# Mutating a nanobody against a DUF1036 protein

The target is a DUF1036 domain-containing protein from Succinivibrionaceae.

Target sequence: MRQLIYGAVAALLMTSFMASAQATVRIDIKNDSTEDCSVALNARIDHTKWLTVGWYVYAAGEEAPIILDEVNDIRAVYLYHDCSLKVGENDETKRAWVKVNRKFSDTVPMDGQEGYEEVTFIRLQQSQYVIPSF

Starting nanobody, numbered sequentially along the chain: EVQLVESGGGLVQPGGSLRLSCAASGRTDDIKLYGWFRQAPGKGRELVASIVTSSGNTYYPDSVEGRFTISRDNAKRMVYLQMNSLRAEDTAVYYCAASRKLSSLASYDYWGQGTQVTVSS

Every structure and effect described here is a computed prediction, and none rests on a binding measurement.

## S103→Y

Problem: What does S103→Y, in the binder's CDR3 loop, do to the starting design?

Solution: Computed binding goes down, so the starting design remains the incumbent. Serine hydrogen-bonds to target S38 and D82 and rests against W55. Tyrosine keeps W55 and reaches target V57, N101, R102 and K103, but forms neither bond. The wider contact apparently cannot repay that loss.

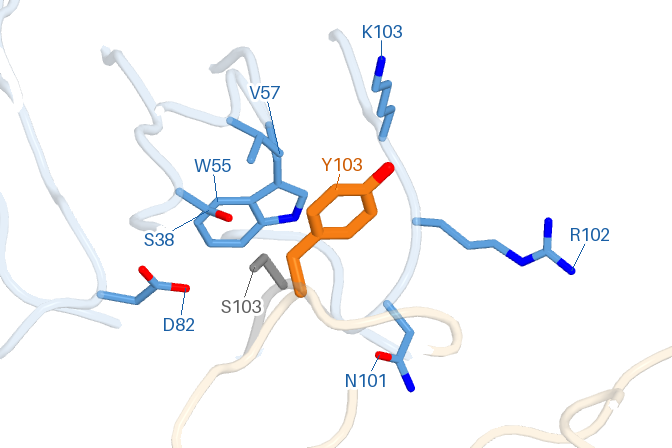
S103→Y, with the old side chain gray, the new one orange, and target S38, W55, D82 and their neighbours blue. Here and below, any dashes link polar atoms that lie close in one sampled model; the description keeps to bonds found in a majority of the models.

## Y59→W

Problem: How does the larger ring of Y59→W fare in CDR2?

Solution: Computed binding goes up, and this candidate becomes the incumbent. Both rings lie against target R102 and G115, and tyrosine's hydrogen bond to R102 disappears. A broader ring may cover the arginine better, though the contacts alone do not explain the gain.

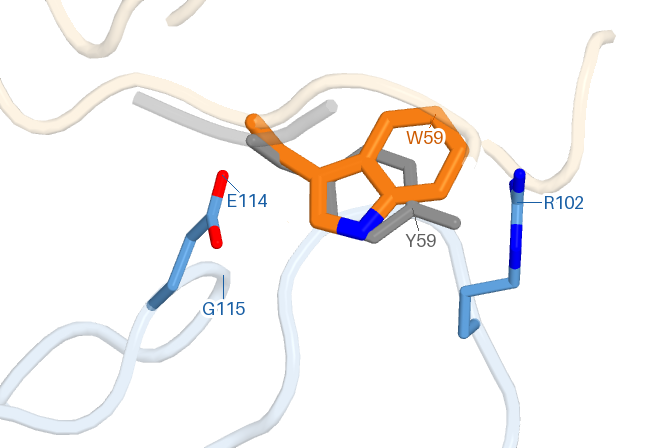
Y59→W beside target R102, E114 and G115.

## S103→I

Problem: What follows when S103→I puts a branched, nonpolar side chain in CDR3?

Solution: Computed binding goes down sharply. Isoleucine touches target S38, W55 and V100 but cannot make serine's hydrogen bonds to S38 and D82. Binder L102 also loses its backbone bond to target N101, suggesting that the branched side chain displaces the loop.

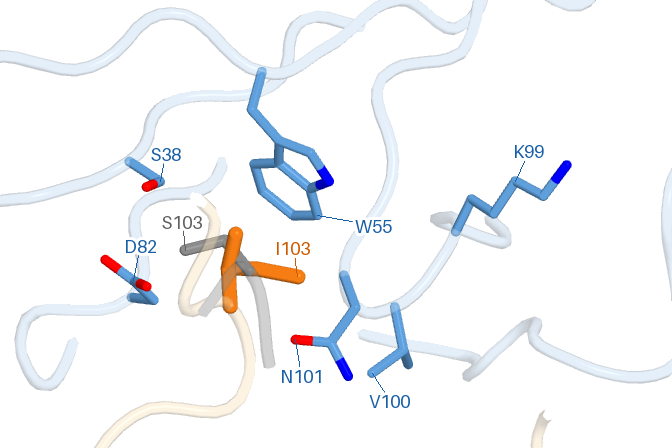
S103→I among target S38, W55, D82 and V100.

## L102→F

Problem: How does the incumbent respond to the CDR3 mutation L102→F?

Solution: Its computed binding goes down a long way. Like leucine, phenylalanine contacts target E117 and pairs its backbone with target N101. It adds contacts with target V100 and V119, but binder S54 loses its hydrogen bond to E117. The ring may disturb the polar groups around that glutamate.

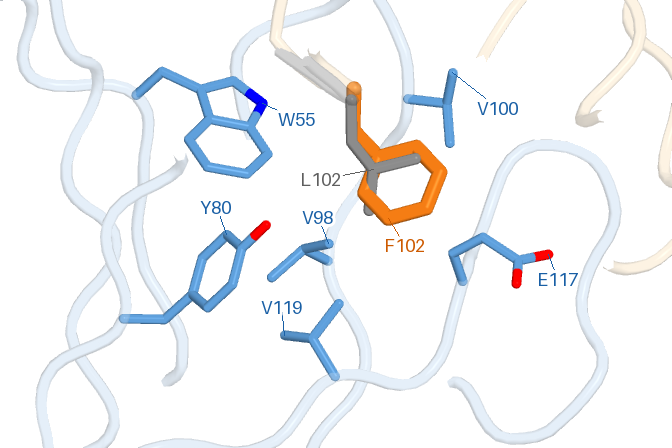
L102→F with target W55, V100, E117 and V119.

## R100→Y

Problem: R100→Y exchanges a CDR3 charge for a ring. What is the effect?

Solution: Computed binding goes down. Arginine forms a salt bridge with target E35, whereas tyrosine finds no lasting partner. Positive charge probably suits this acidic part of the target.

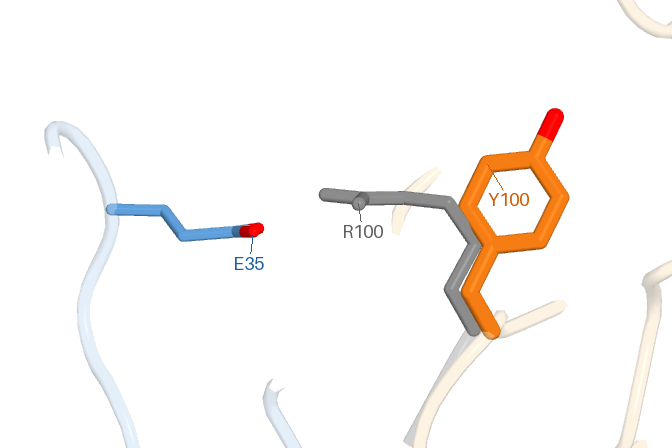
R100→Y near target E35.

## N57→L

Problem: What does N57→L, a CDR2 swap between residues of similar size, do?

Solution: It sends computed binding steeply down. Asparagine hydrogen-bonds to target E117 and the backbone of Y116. Leucine has no polar group for either job and instead leans on target E114 and G115. Contacts also shift in CDR3, so the amide may help set the position of the whole binder.

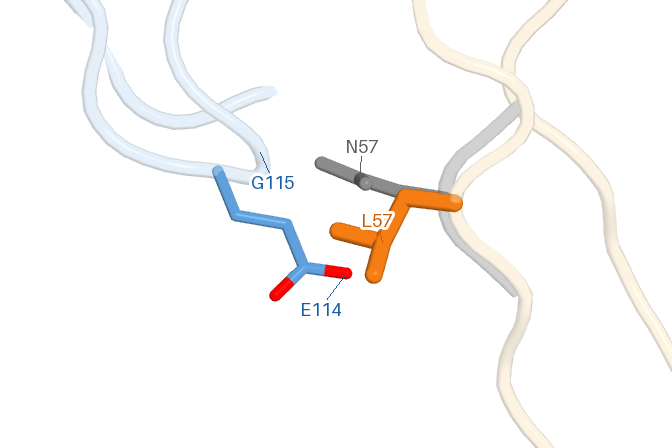
N57→L by target E114 and G115, with the old binder laid onto the new pose.

## S103→F

Problem: Which way does S103→F in CDR3 move the prediction?

Solution: Computed binding goes down heavily. Phenylalanine spreads across target S38, W55, V57, N101, R102 and K103, yet gives up serine's bonds to S38 and D82. As with tyrosine and isoleucine, bulk seems poorly suited here, however much surface it touches.

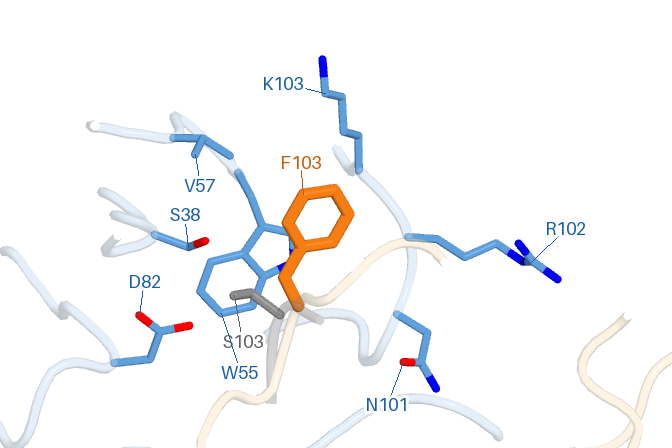
S103→F amid target S38, W55, V57, D82 and N101.

## S55→V

Problem: What happens to a candidate carrying S55→V in CDR2?

Solution: Computed binding goes down by a wide margin. Serine hydrogen-bonds to target E117, which valine's side chain cannot do. The candidate has no reliably predicted placement on the target, so its contacts are unknown and the missing hydroxyl is only a plausible cause.

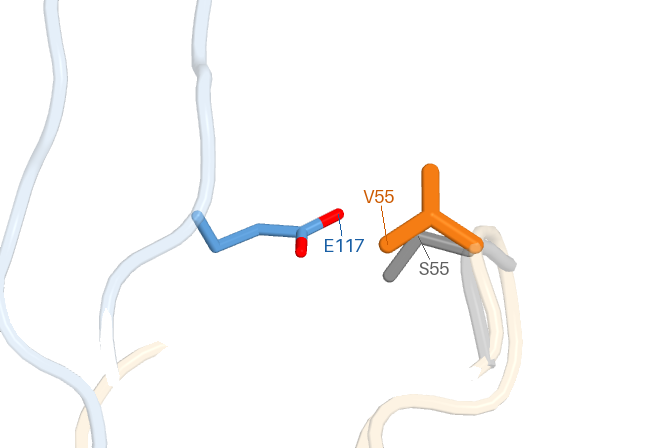
S55→V near target E117, with the variant laid onto the earlier design's pose.

## S103→G

Problem: What happens when S103→G removes this CDR3 side chain?

Solution: Computed binding goes up, and the mutation joins Y59→W in the incumbent. Serine's contacts with target S38, W55 and D82 give way to hydrogen bonds from glycine's backbone to D82 and to the backbone of target N101. Binder L102 gains contact with target W55 and a further bond to N101, while binder T58 pairs with the backbone of target G115.

Some contacts go, including the bond from binder S50 to target N101. Glycine's small size and flexibility probably let the main chain settle closer, outweighing those losses.

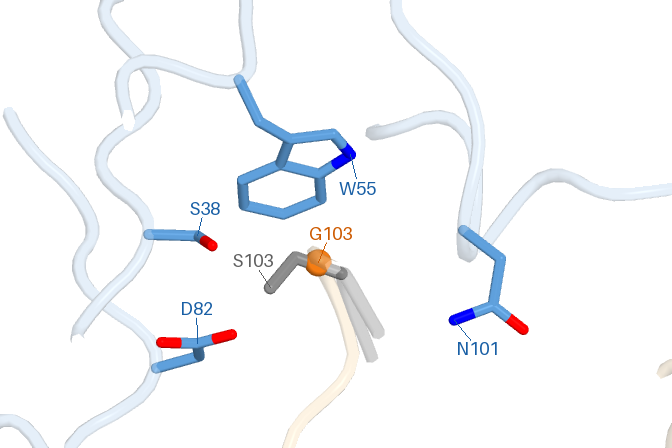
S103→G with target S38, W55, D82 and N101.

## S50→L

Problem: How does S50→L, at the start of CDR2, compare with the incumbent?

Solution: Computed binding goes up, and this mutation is carried forward too. In the incumbent, S50 no longer has a stable partner on the target. Leucine reaches target V100 and N101, plausibly filling space beside the nonpolar valine. At target E114, a contact from binder W59 appears as a backbone bond from binder Y60 is lost.

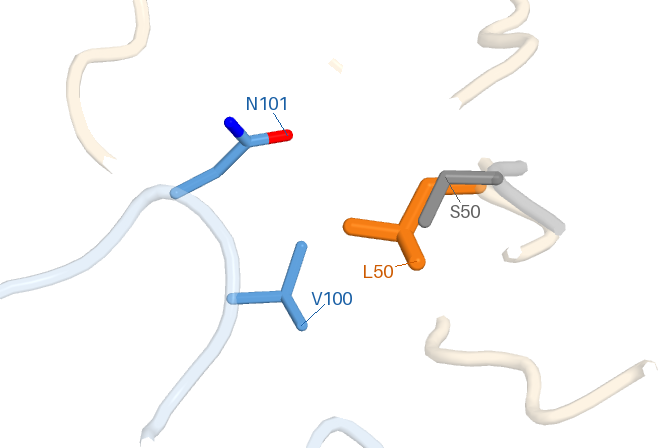
S50→L next to target V100 and N101.

## K101→Y

Problem: What is the result of K101→Y in CDR3?

Solution: Computed binding goes down sharply. Lysine forms a salt bridge with target E35, bonds to the backbone of D36 and lies along D82. Tyrosine hydrogen-bonds to E35 and touches target D82 and C83, but brings no charge to this acidic patch. Binder L102, G103 and S104 also lose backbone bonds to the target, suggesting that lysine anchors the loop.

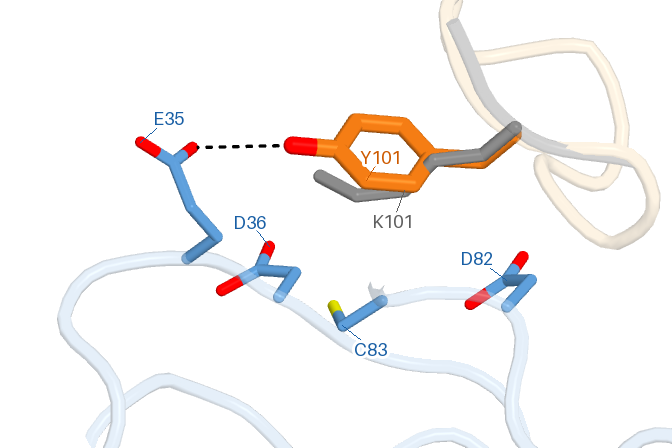
K101→Y among target E35, D36, D82 and C83.

## W59→Y

Problem: W59→Y restores the original CDR2 residue. What does it do in the present incumbent?

Solution: Computed binding is about level, and the incumbent keeps W59. Tyrosine retains the contacts with target R102 and G115. It loses target E114, but binder Y60 regains its backbone bond there, perhaps compensating. Tryptophan's earlier advantage seems to depend on the surrounding sequence.

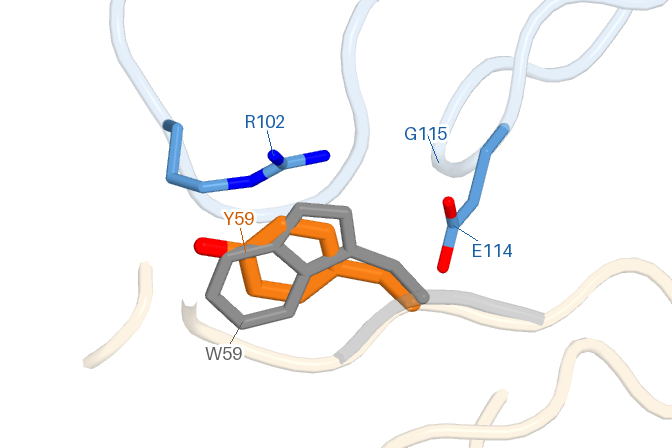
W59→Y beside target R102, E114 and G115.

## Y108→W

Problem: How does Y108→W, late in CDR3, fare?

Solution: Computed binding goes down. Tyrosine both touches and hydrogen-bonds to target N101, while tryptophan only touches it. Binder L102 also loses a bond to N101 and its contact with target W55. Other contacts appear, but they seem not to make up for what the hydroxyl provides.

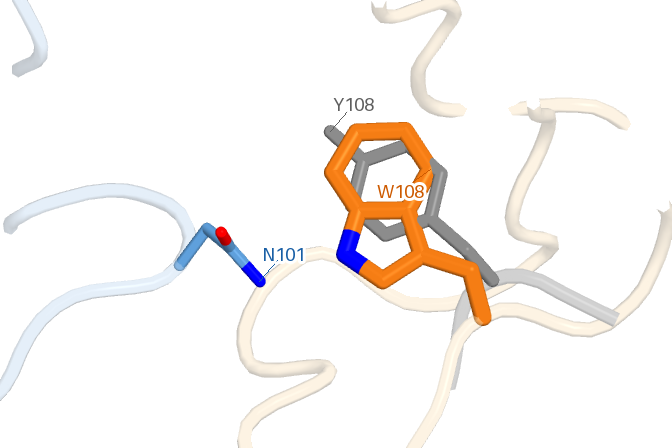
Y108→W with target N101.

## K101→L

Problem: What comes of the nonpolar CDR3 mutation K101→L?

Solution: Computed binding goes far down. Leucine preserves the contact with target D82 but loses lysine's links to E35 and D36. The same backbone bonds vanish as with K101→Y. In both candidates binder R100 takes up a salt bridge to E35 without rescuing the result, so the charge's exact placement probably matters.

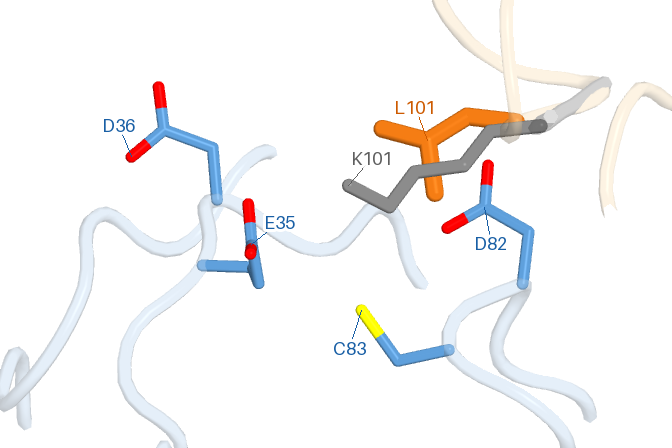
K101→L among target E35, D36, D82 and C83.

## W59→Q

Problem: Where does W59→Q, which puts an amide in CDR2, leave the design?

Solution: Computed binding goes down steeply. Glutamine bonds to the backbone of target V100 but abandons tryptophan's contacts with R102, E114 and G115. Binder S54, N57 and T58 lose bonds to target E117, Y116 and G115, respectively. An aromatic ring, whether W or Y, likely steadies CDR2 against this stretch.

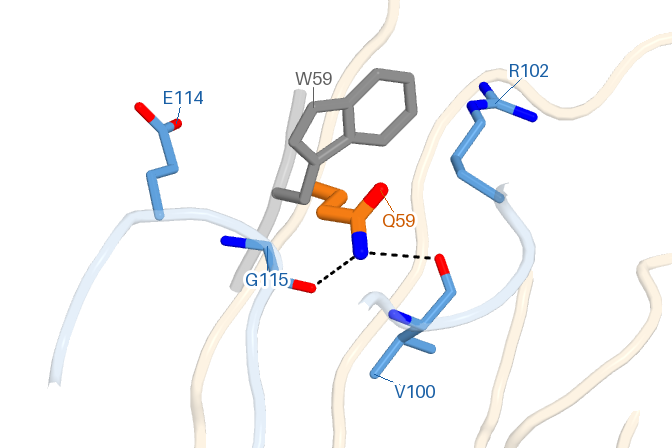
W59→Q with target V100, R102, E114 and G115.

## Y108→H

Problem: What does the smaller ring of Y108→H do in CDR3?

Solution: It takes computed binding down a long way. Histidine loses tyrosine's hold on target N101 and only grazes target D36. Binder L50 also leaves N101, and binder N57 loses its bond to target E117. Together with Y108→W, this suggests that tyrosine's reach and hydroxyl both count.

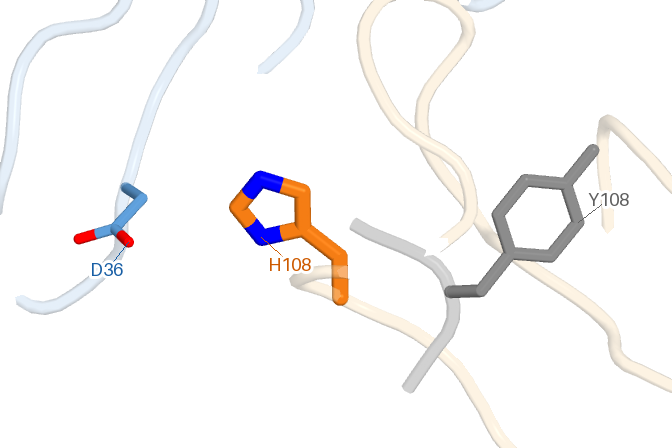
Y108→H near target D36, with the old binder laid onto the new pose.

## G103→S

Problem: G103→S returns the original residue to CDR3. How does this candidate compare?

Solution: Computed binding goes down greatly, and glycine stays. Serine recovers its bonds to target S38 and D82 and its contact with W55, and keeps the backbone pairing with N101. Its neighbours fare less well: binder L102 loses a bond to target N101, S104 its bond to S38, and L105 its contact with N101. Even a small side chain appears to hinder the loop's fit.

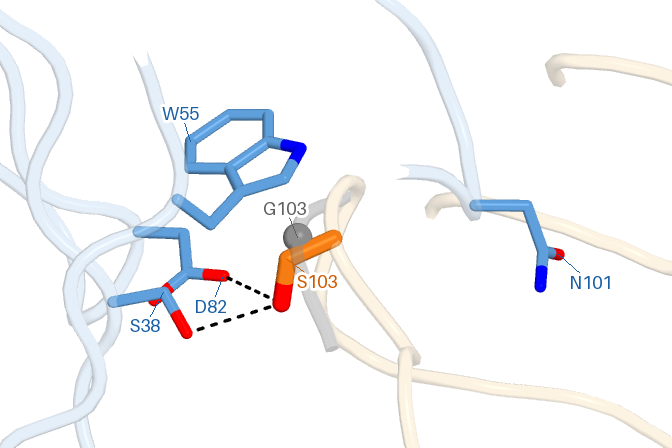
G103→S with target S38, W55, D82 and N101.

## S50→L + Y59→W + S103→G

The best design overall carries these three mutations, and its computed binding is far above that of the starting nanobody. Its interface is predicted with confidence.

Final sequence: EVQLVESGGGLVQPGGSLRLSCAASGRTDDIKLYGWFRQAPGKGRELVALIVTSSGNTWYPDSVEGRFTISRDNAKRMVYLQMNSLRAEDTAVYYCAASRKLGSLASYDYWGQGTQVTVSS

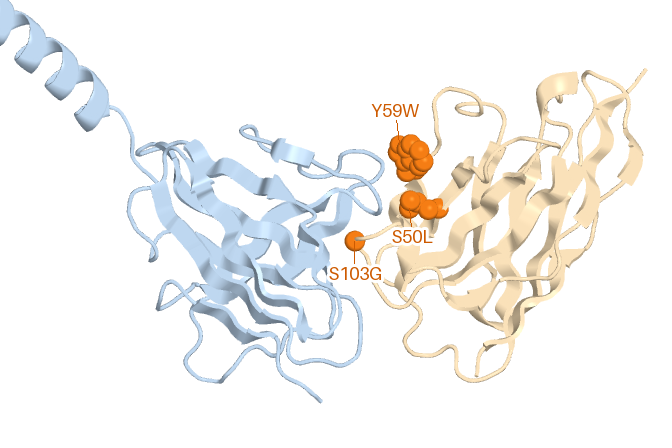
The final complex, with the target pale blue, the binder pale orange and the side chains changed by S50→L + Y59→W + S103→G as orange spheres.

## What this target wants from a binder

In CDR3, the predictions favor a loop whose backbone bonds directly to target S38, D82 and N101. Glycine does best at binder position 103, with leucine preferred to phenylalanine at 102. Binder K101 supplies positive charge beside target E35, D36 and D82. R100 is preferred to tyrosine too, although its salt bridge is absent from the final design. Around target V100 and N101, the favored binder residues are leucine at 50 and tyrosine at 108.

In CDR2, the predictions favor small polar side chains facing target E117, namely S55 and N57, joined by the untested S54. Position 59 calls for an aromatic ring against target R102 and G115, with W and Y about equal in the final setting.

The predictions disfavor bulk at binder positions 102 and 103, neutral replacements for K101, nonpolar ones for S55 or N57, and W or H at 108. Extra contacts are a poor guide here, since several candidates touch more of the target yet lose hydrogen bonds and go down in computed binding.